Mutating an antibody Fv against a Bacillus cereus group nucleotidyltransferase domain-containing protein

Target sequence: MNEKAQKELHTLVKQITNTNQEVVKVILFGSYAYGSPNEDSDFDLCVLVNDTVENVREIRKQIHLSVYEIMETPIDLMVYQVSKFKARASNVVTLEYKIDKEGVVLHGEQ

Starting Fv: VH: EVQLVESGGGLVQPGGSLRLSCAASGFTDEFYAEHWVRQAPGKGLEWVAAILIVSDETYYADSVKGRFTISADTSKNTAYLQMNSLRAEDTAVYYCSRGNLLTGTFVWGQGTLVTVSS VL: DIQMTQSPSSLSASVGDRVTITCRASQDIVYRLAWYQQKPGKAPKLLIYSATTLQSGVPSRFSGSRSGTDFTLTISSLQPEDFATYYCQQYYSTRLTFGQGTKVEIK

Predicted structure:
């Protein structure tokens, strides 16, 4: 990942975590984490929120709105309560399993 | 090109305090952790503390929790280890190490010696 | 914490020997393992990261491999400058842990 992409991603993660206090973890997955990204590659982000959040769709919308004007690279965003993510990630055939095992944690404890 | 330089080590009595510094230069990475790792004379490597730069989250080994505090000043490219209530078993060479979260590579400083003795 | 069990704790070898050092992780760490060489009075030197990737400037006689949670450092033909202590390190967790070390001594 080049320096410009790293700075863009840093700004993005800060915006997400500063405007959404229920976020406990941000995980980078996809080509930027374990593939070979190109100029058309999206930032693939998995965001985990406190289990007390009732409406993850609303949090997802708020994140998209908060980053709309600062994005140069397209974002593919997945949002889960922590417990729901862990349940899905326990099944080895899921994308969540791969994210949990091979993703790069950008915010929160690995 | 990239470099980490530790400073602040020395001789201190039990119960005393020291502050170690880790000055970084030549780095362009945005996603990294600063670590302190120590090595007692004739012993292996022991992780002490870490700070995740993006989130400012801190982590400590049980042996130092409550006595040591890691911090960073990104405007000065410097990390710190405040060591309080020092004990003889804290005697070691203290290394700082920067781990790049994206590449998995680590850069190490040369170490600074801390001797805790009456 | 993730425990790294490194073996042997020491070995004696001659120049030209093939040397193998192993580390076992107490849980799945994927490929997030590094190998270091350390000589007396010096900082650890990174040899291998991501389990198998050779650091720039490290001789090709060093190689790493992974099988599940078992990791191996191999020196294919030991040289005089390779007599040192070797450590594995997991970095899957922010709480880094190291193997106990393997001292490679001249026979």
């Amino acid at each position: 990942m080049n320096e410009k992409a790293q700075k863009e991603l840093h700004t993005l993660v800060k915006q997400i975590t500063n405007t959404n206090q229920e976020v406990v973890k941000v995980i980078l997955f996809g080509s930027y984490a374990y593939g070979s990204p190109n100029e058309d590659s999206d930032f693939d982000l998995c965001v985990l929120v406190n289990d007390t959040v009732e409406n993850v769709r609303e949090i997802r919308k708020q994140i998209h709105l908060s980053v709309y004007e600062i994005m140069e690279t397209p974002i593919d965003l997945m949002v889960y309560q922590v417990s729901k993510f862990k349940a899905r990630a326990s099944n080895v055939v899921t994308l969540e399993y791969k994210i949990d095992k091979e993703g790069v944690v950008l915010h929160g404890e690995q | 090109e990239v470099q980490l330089v530790e400073s602040g080590g020395g001789l201190v009595q039990p119960g005393g305090s020291l502050r170690l510094s880790c000055a970084a230069s030549g780095f362009t990475d945005e996603f990294y952790a600063e670590h302190w790792v120590r090595q007692a004379p004739g012993k292996g490597l022991e992780w002490v503390a870490a700070i995740l730069i993006v989130s400012d989250e801190t982590y400590y080994a049980d042996s130092v929790k409550g006595r040591f505090t890691i911090s960073a000043d990104t405007s000065k490219n410097t990390a710190y280890l405040q060591m309080n209530s020092l004990r003889a078993e804290d005697t070691a060479v203290y290394y700082c190490s920067r781990g790049n979260l994206l590449t998995g590579t680590f850069v190490w400083g040369q170490g600074t010696l801390v001797t805790v003795s009456s | 914490d993730i425990q790294m069990t490194q073996s042997p704790s020491s070995l004696s070898a001659s120049v030209g020997d093939r040397v193998t050092i192993t580390c076992r992780a107490s849980q799945d760490i994927v490929y997030r393992l590094a190998w270091y060489q350390q000589k007396p009075g010096k900082a650890p030197k990174l040899l291998i990261y991501s389990a198998t990737t050779l650091q720039s400037g490290v001789p090709s006689r060093f190689s790493g491999s992974r099988s599940g949670t078992d990791f191996t450092l191999t020196i294919s033909s030991l040289q005089p400058e390779d007599f040192a202590t070797y450590y594995c390190q997991q970095y899957y967790s922010t709480r880094l842990t190291f193997g106990q070390g393997t001292k490679v001594e001249i026979k």

The site on this nucleotidyltransferase domain-containing protein combined the N-terminal helix, around Q6, H10 and K14, with the C-terminal stretch from D100 to Q110, which ran from a helix through a strand into the tail. The heavy chain (HC) covered the N-terminal helix and part of the tail, while the light chain (LC) met D100 to G103 and the last two residues. Binder residues carry an HC or LC label, and unlabelled residues belong to the target. Numbering is sequential along each chain and follows no antibody scheme.

All structures and outcomes here are predictions, with no measured affinity behind them. Each trial was built on and compared with the working design, the best one up to that point.

Trial 1. HC E30N with HC L102R underperformed the starting design in silico. HC E30, in CDR-H1, had lain along Q6, K7 and H10, hydrogen bonding to H10 and, through its backbone, to Q6. HC L102, in CDR-H3, had rested against Q6. The variant could not be placed reliably, so its contacts were unknown. Removing an acid and adding a base may have suited a helix bearing K7 poorly.

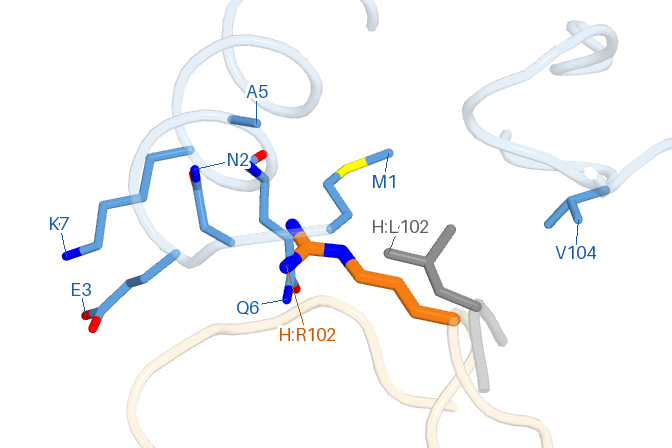
HC L102R, with the variant laid onto the earlier pose near target M1, E3, Q6 and K7, showing the old side chain in gray, the new one in orange and target residues in blue. Here and below, any dashes link polar atoms that lie close in one sampled model; a bond that most other predictions lack is treated as absent in the text.

Trial 2. HC L102R with LC Y31L fell far behind in silico. LC Y31, in CDR-L1, had only grazed Y34 and E102, and again no dependable complex emerged. The arginine shared with trial 1 was a plausible cause, since it put a long, charged side chain where leucine had packed on Q6, but it was never tested alone.

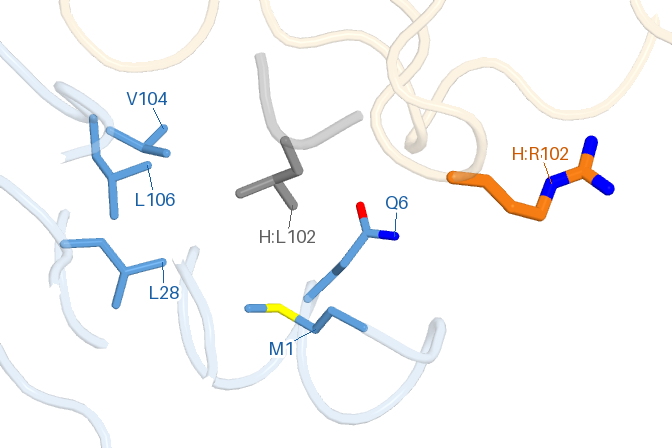
HC L102R, with the variant laid onto the earlier pose near target M1, Q6, L28, V104 and L106.

Trial 3. On its own, LC R32M underperformed by a wide margin in silico. This CDR-L1 arginine had hydrogen bonded to the backbone of E102 and G103, at the end of a helix, where exposed carbonyls suit a positive donor. Methionine offered length but no side-chain donor, which probably explained why the binding mode became uncertain.

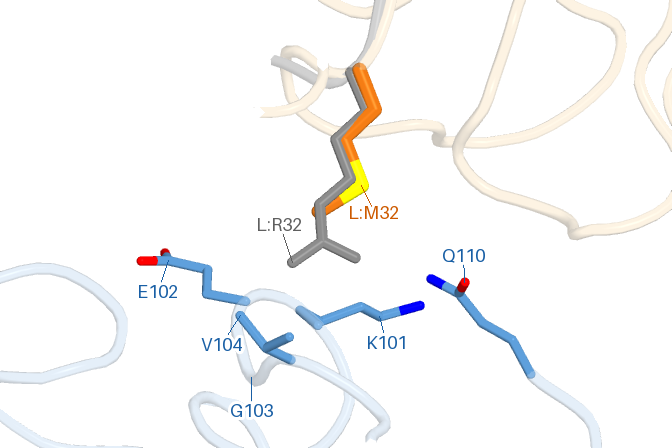
LC R32M beside target K101, E102, G103 and V104.

Trial 4. Pairing LC D28E with LC R95F produced a large drop in silico. LC D28, in CDR-L1, had been in marginal contact with K101, whereas LC R95, in CDR-L3, had formed a salt bridge with E109. No trustworthy pose was found. The first mutation kept its charge and the second removed one, making the salt bridge the more obvious suspect.

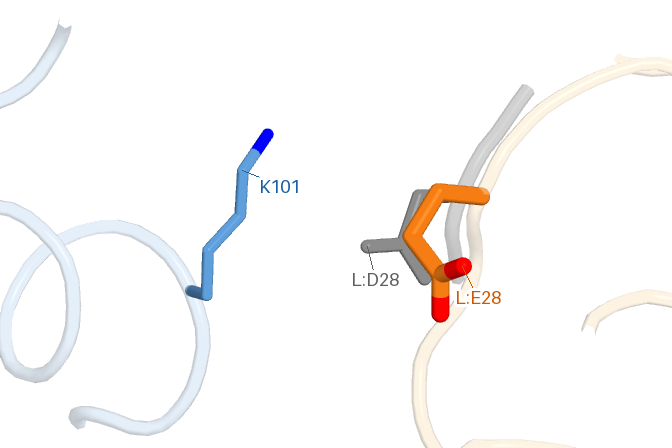
LC D28E beside target K101.

Trial 5. HC T105R with LC Y31N also underperformed heavily in silico, and the model settled on no clear pose. HC T105, in CDR-H3, had made no lasting target contact, and LC Y31 had only brushed Y34 and E102. Such sparse contacts did not explain the result, although both variants lacking this tyrosine had now fared badly.

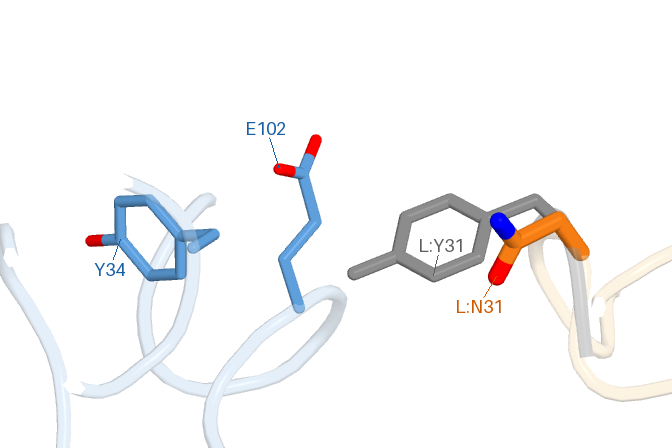
LC Y31N beside target Y34 and E102.

Trial 6. The combination of HC E57T and HC L101G scored far below the working design in silico. HC E57, in CDR-H2, had leaned on G108 and hydrogen bonded to its backbone, while HC L101 had sat at the edge of V104 and V105. The new complex was too uncertain to read. Threonine may have lacked the acid's reach, or glycine may have loosened CDR-H3.

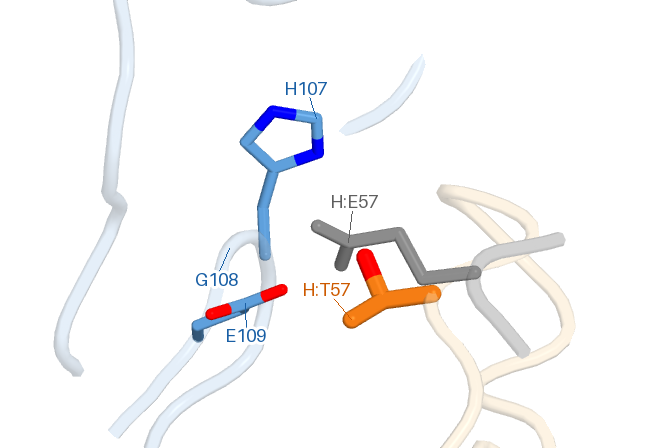
HC E57T beside target H107, G108 and E109.

Trial 7. LC R95T underperformed in silico. Threonine was too short and lacked the charge to replace the salt bridge with E109, and the variant had no reliable placement. As a single mutation, it showed that the arginine mattered to the prediction. Together with trial 4, it suggested that E109 needed a positive partner.

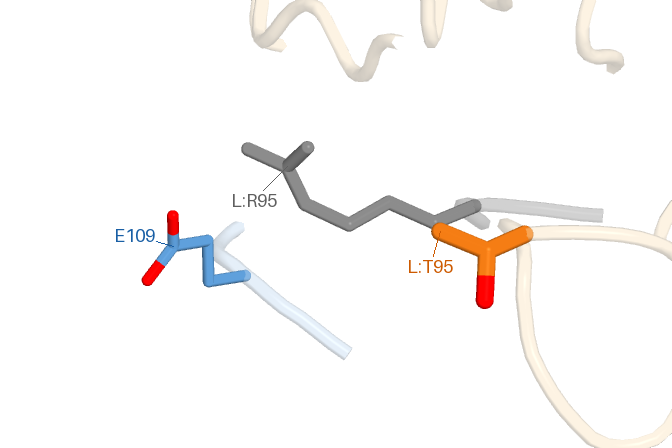
LC R95T beside target E109.

Trial 8. HC L52R outperformed the starting design in silico and became the working design. The CDR-H2 leucine had scarcely reached G108, but arginine hydrogen bonded to the backbone of V105 and to Q110. The gain probably came from a long hydrogen-bond donor finding polar groups along the strand and tail that leucine could not use.

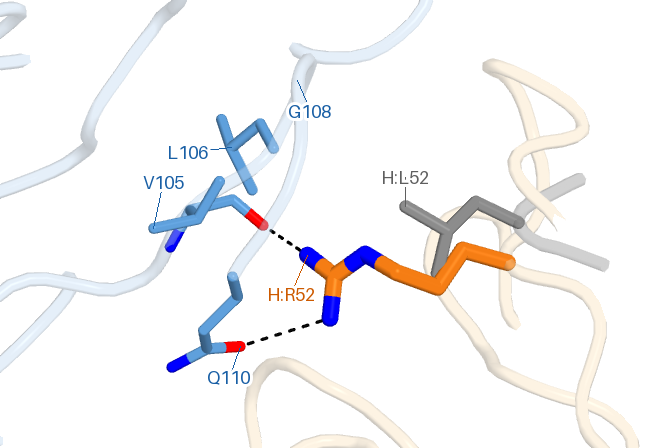
HC L52R beside target V105, L106, G108 and Q110.

Trial 9. HC S55P with LC D28L underperformed the new working design in silico. Proline kept the serine's packing against H107 in CDR-H2. LC D28, however, had by now formed a salt bridge with K101, which leucine exchanged for a glancing contact with Y97. HC E30 also lost its hydrogen bond to H10, and HC E57 its packing on G108. Either the missing charge or a stiffened loop could have been responsible.

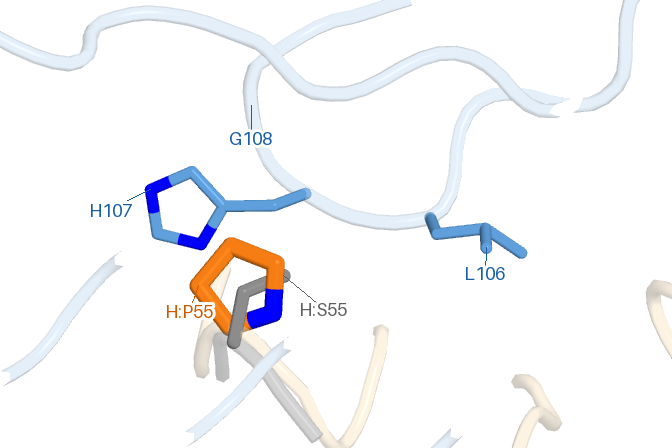
HC S55P beside target L106, H107 and G108.

Trial 10. HC F31V with HC E57D outperformed the working design in silico, and both were carried forward. The CDR-H1 phenylalanine had covered L9, H10, V13 and L106, whereas valine packed on Q6 and hydrogen bonded to it through its own backbone. HC E57 had bonded to the backbone of G108 and E109. Aspartate kept the G108 bond and added packing and a hydrogen bond with H107.

Nearby, HC V54 gained packing on V13 and L106, and HC R52 on L106, while LC Y92 lost a backbone hydrogen bond to Q110. CDR-H2 seemed to have taken over part of the hydrophobic surface the ring had vacated, though neither mutation could be credited separately.

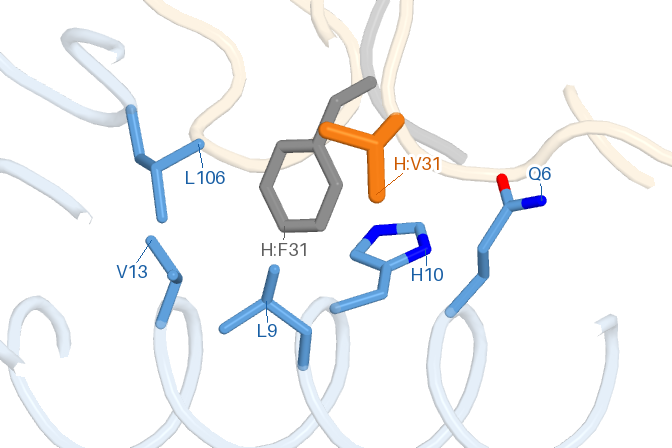
HC F31V beside target Q6, L9, H10, V13 and L106.

Trial 11. HC S55Q alone was far weaker in silico, and its position on the target was unresolved. In the working design, the serine had hydrogen bonded to the backbone of L106 and packed against H107. Glutamine was also polar, so the likely problem was its greater length in a spot close against the strand.

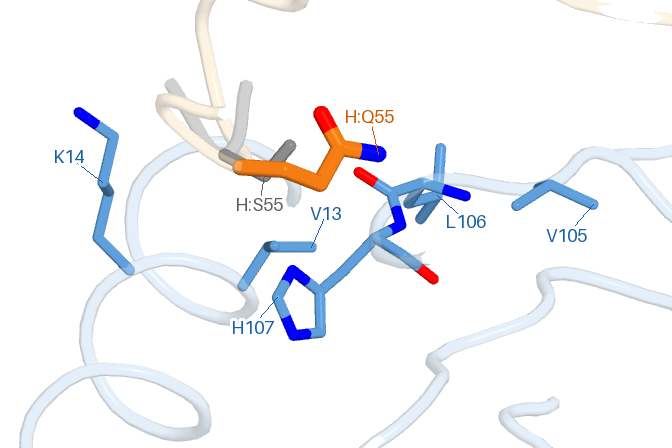
HC S55Q, with the variant laid onto the earlier pose near target V13, K14, L106 and H107.

Trial 12. HC E30T with HC D56S underperformed sharply in silico. Threonine hydrogen bonded to the backbone of Q6 but gave up the glutamate's packing on Q6 and K7 and its bond to H10. In CDR-H2, serine reduced the salt bridge between HC D56 and K14 to a neutral hydrogen bond. Removing two acids facing this lysine-bearing helix probably cost more than the replacement bonds returned.

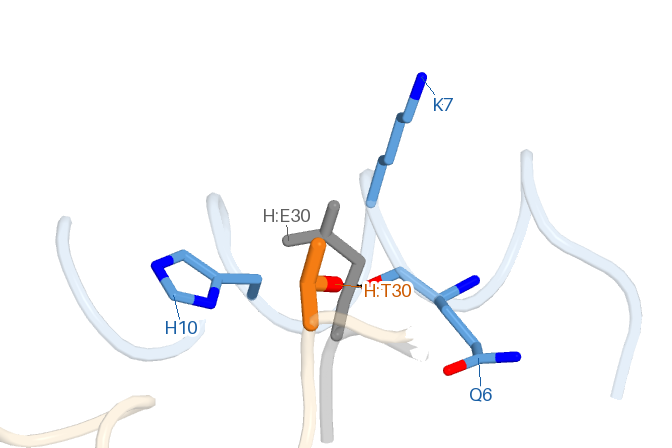
HC E30T beside target Q6, K7 and H10.

Trial 13. A steep decline in silico followed HC L101F with LC Y92F. The HC phenylalanine packed on V104 and L106, where leucine had barely met the strand, but HC L102 lost its packing on Q6. LC Y92, in CDR-L3, had hydrogen bonded to the backbone of D100 and had both bonded to and packed on Q110. Without the hydroxyl, the ring only skimmed K101 and Q110. The added hydrophobic contact apparently did not offset these losses.

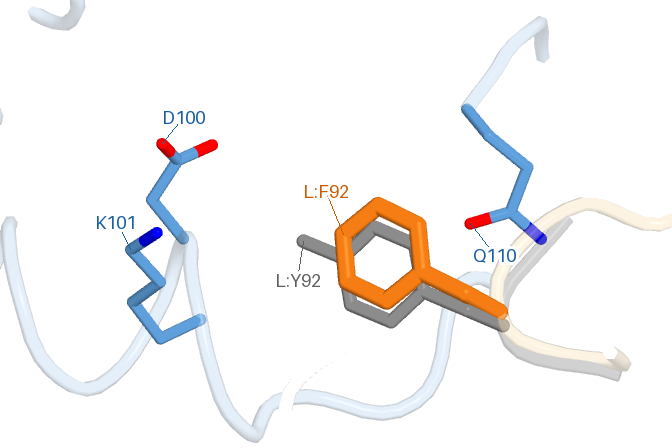
LC Y92F beside target D100, K101 and Q110.

Trial 14. LC Y92G, tested singly, greatly underperformed in silico. Glycine kept only a faint contact with Q110, losing the packing and both hydrogen bonds. This isolated the tyrosine as important and, with trial 13, suggested that its ring and hydroxyl worked together to link D100 and Q110.

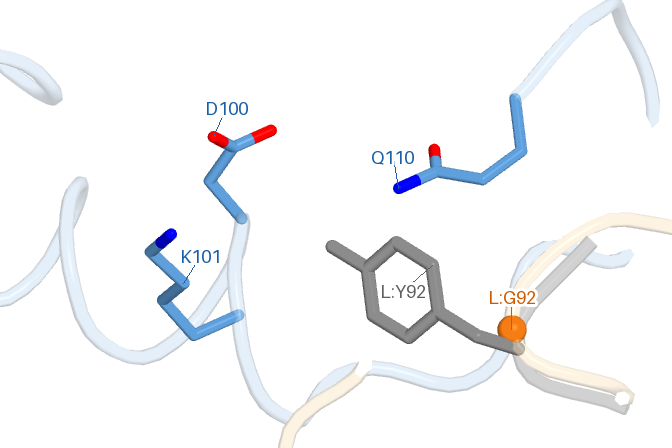
LC Y92G beside target D100, K101 and Q110.

Trial 15. HC E34M with LC T94V outperformed the working design in silico, and the pair was kept. Neither the CDR-H1 position nor the CDR-L3 position touched the target steadily before or after, so contacts did not explain the gain. Both mutations replaced polar side chains with hydrophobic ones, which might have improved packing within the Fv.

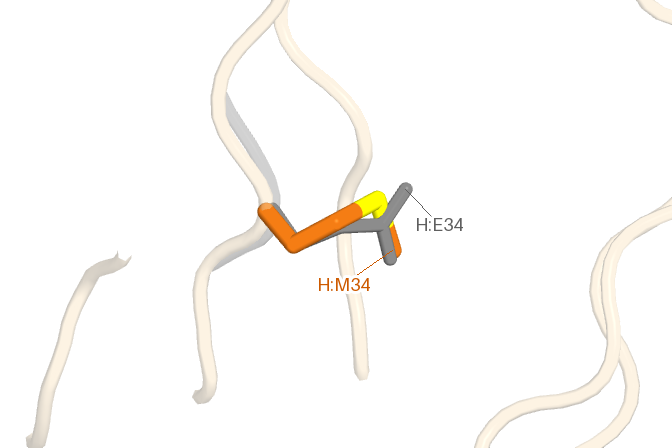
HC E34M, with no target residue close enough to be drawn.

Trial 16. HC D57A with LC R32S lost considerable ground in silico. Alanine dropped the hydrogen bonds to H107 and G108 and hardly touched H107, while serine made none of the arginine's bonds to E102 and G103. HC S55 also lost its bond to L106. New contacts appeared on the helix side, from HC E30 to H10, HC V54 to K14 and HC S55 to T17, but they did not seem to compensate. The result agreed with trial 3 on the value of LC R32.

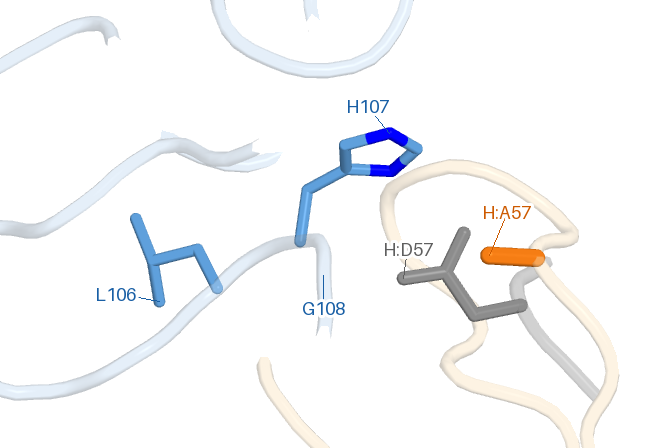
HC D57A beside target L106, H107 and G108.

Trial 17. HC G99L roughly matched the working design in silico and was not adopted. Neither glycine nor leucine at this CDR-H3 position made a steady target contact. The added bulk appeared to be tolerated without contributing to the interface.

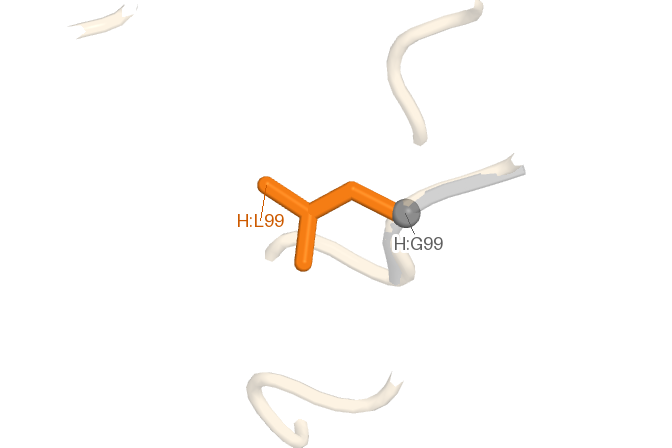
HC G99L, with no target residue close enough to be drawn.

Trial 18. HC E30T with HC S55W underperformed severely in silico, with no credible pose. HC E30 had packed on Q6 and K7, and HC S55 had fitted against L106 and H107. Tryptophan was probably too large for that space, as glutamine had seemed to be. However, HC E30T had also been part of the large drop in trial 12, so either mutation could have contributed.

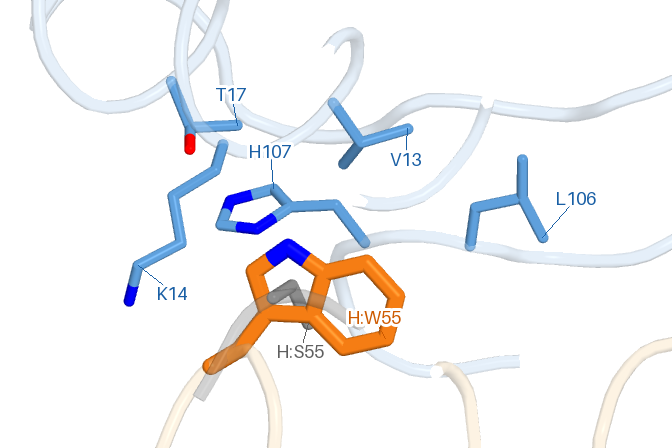
HC S55W beside target V13, K14, T17, L106 and H107.

The best design was the one from trial 15, carrying HC F31V, HC E34M, HC L52R, HC E57D and LC T94V. It far outperformed the starting design in silico, and its interface was predicted with confidence.

Final Fv: VH: EVQLVESGGGLVQPGGSLRLSCAASGFTDEVYAMHWVRQAPGKGLEWVAAIRIVSDDTYYADSVKGRFTISADTSKNTAYLQMNSLRAEDTAVYYCSRGNLLTGTFVWGQGTLVTVSS VL: DIQMTQSPSSLSASVGDRVTITCRASQDIVYRLAWYQQKPGKAPKLLIYSATTLQSGVPSRFSGSRSGTDFTLTISSLQPEDFATYYCQQYYSVRLTFGQGTKVEIK

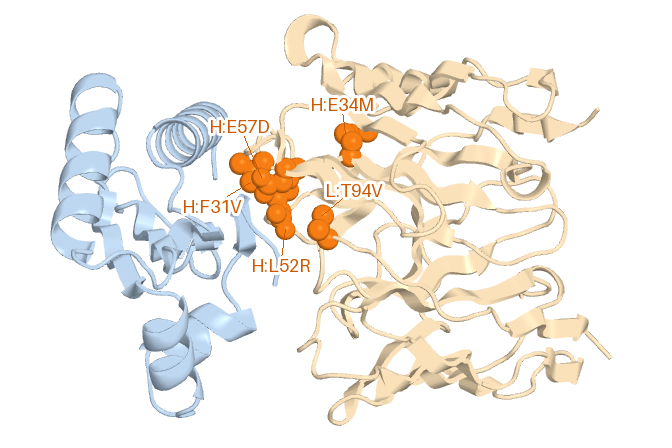
The whole final complex, with the target in pale blue, the binder in pale orange and side chains that differ from the start as orange spheres.

For this target, the predictions favored hydrogen bonds to the exposed backbone of the C-terminal stretch. In the final model, arginine at LC 32 bonded to E102 and G103, arginine at HC 52 to V105 and G108, and tyrosine at LC 92 to D100 as well as Q110. A small serine at HC 55 fitted against L106 and H107, and an aspartate at HC 57 engaged H107 and G108. Single mutations supported the choices at LC 32, LC 92, HC 52 and HC 55.

The predictions also favored complementary charges, most clearly LC R95 opposite E109. On evidence from paired mutations, they favored acids at HC 56 for K14, LC 28 for K101 and HC 30 along Q6 and K7. Modest hydrophobic side chains completed the modelled interface, with HC V31 and HC L102 on Q6, and HC V54 on H10, V13 and L106.

The changes to avoid, by these predictions, were removing the arginines at LC 32 and LC 95 or the tyrosine at LC 92, and enlarging HC 55. Stripping the acids, replacing LC Y31 or placing arginine at HC 102 also went with poorer outcomes, though only in combination with other mutations.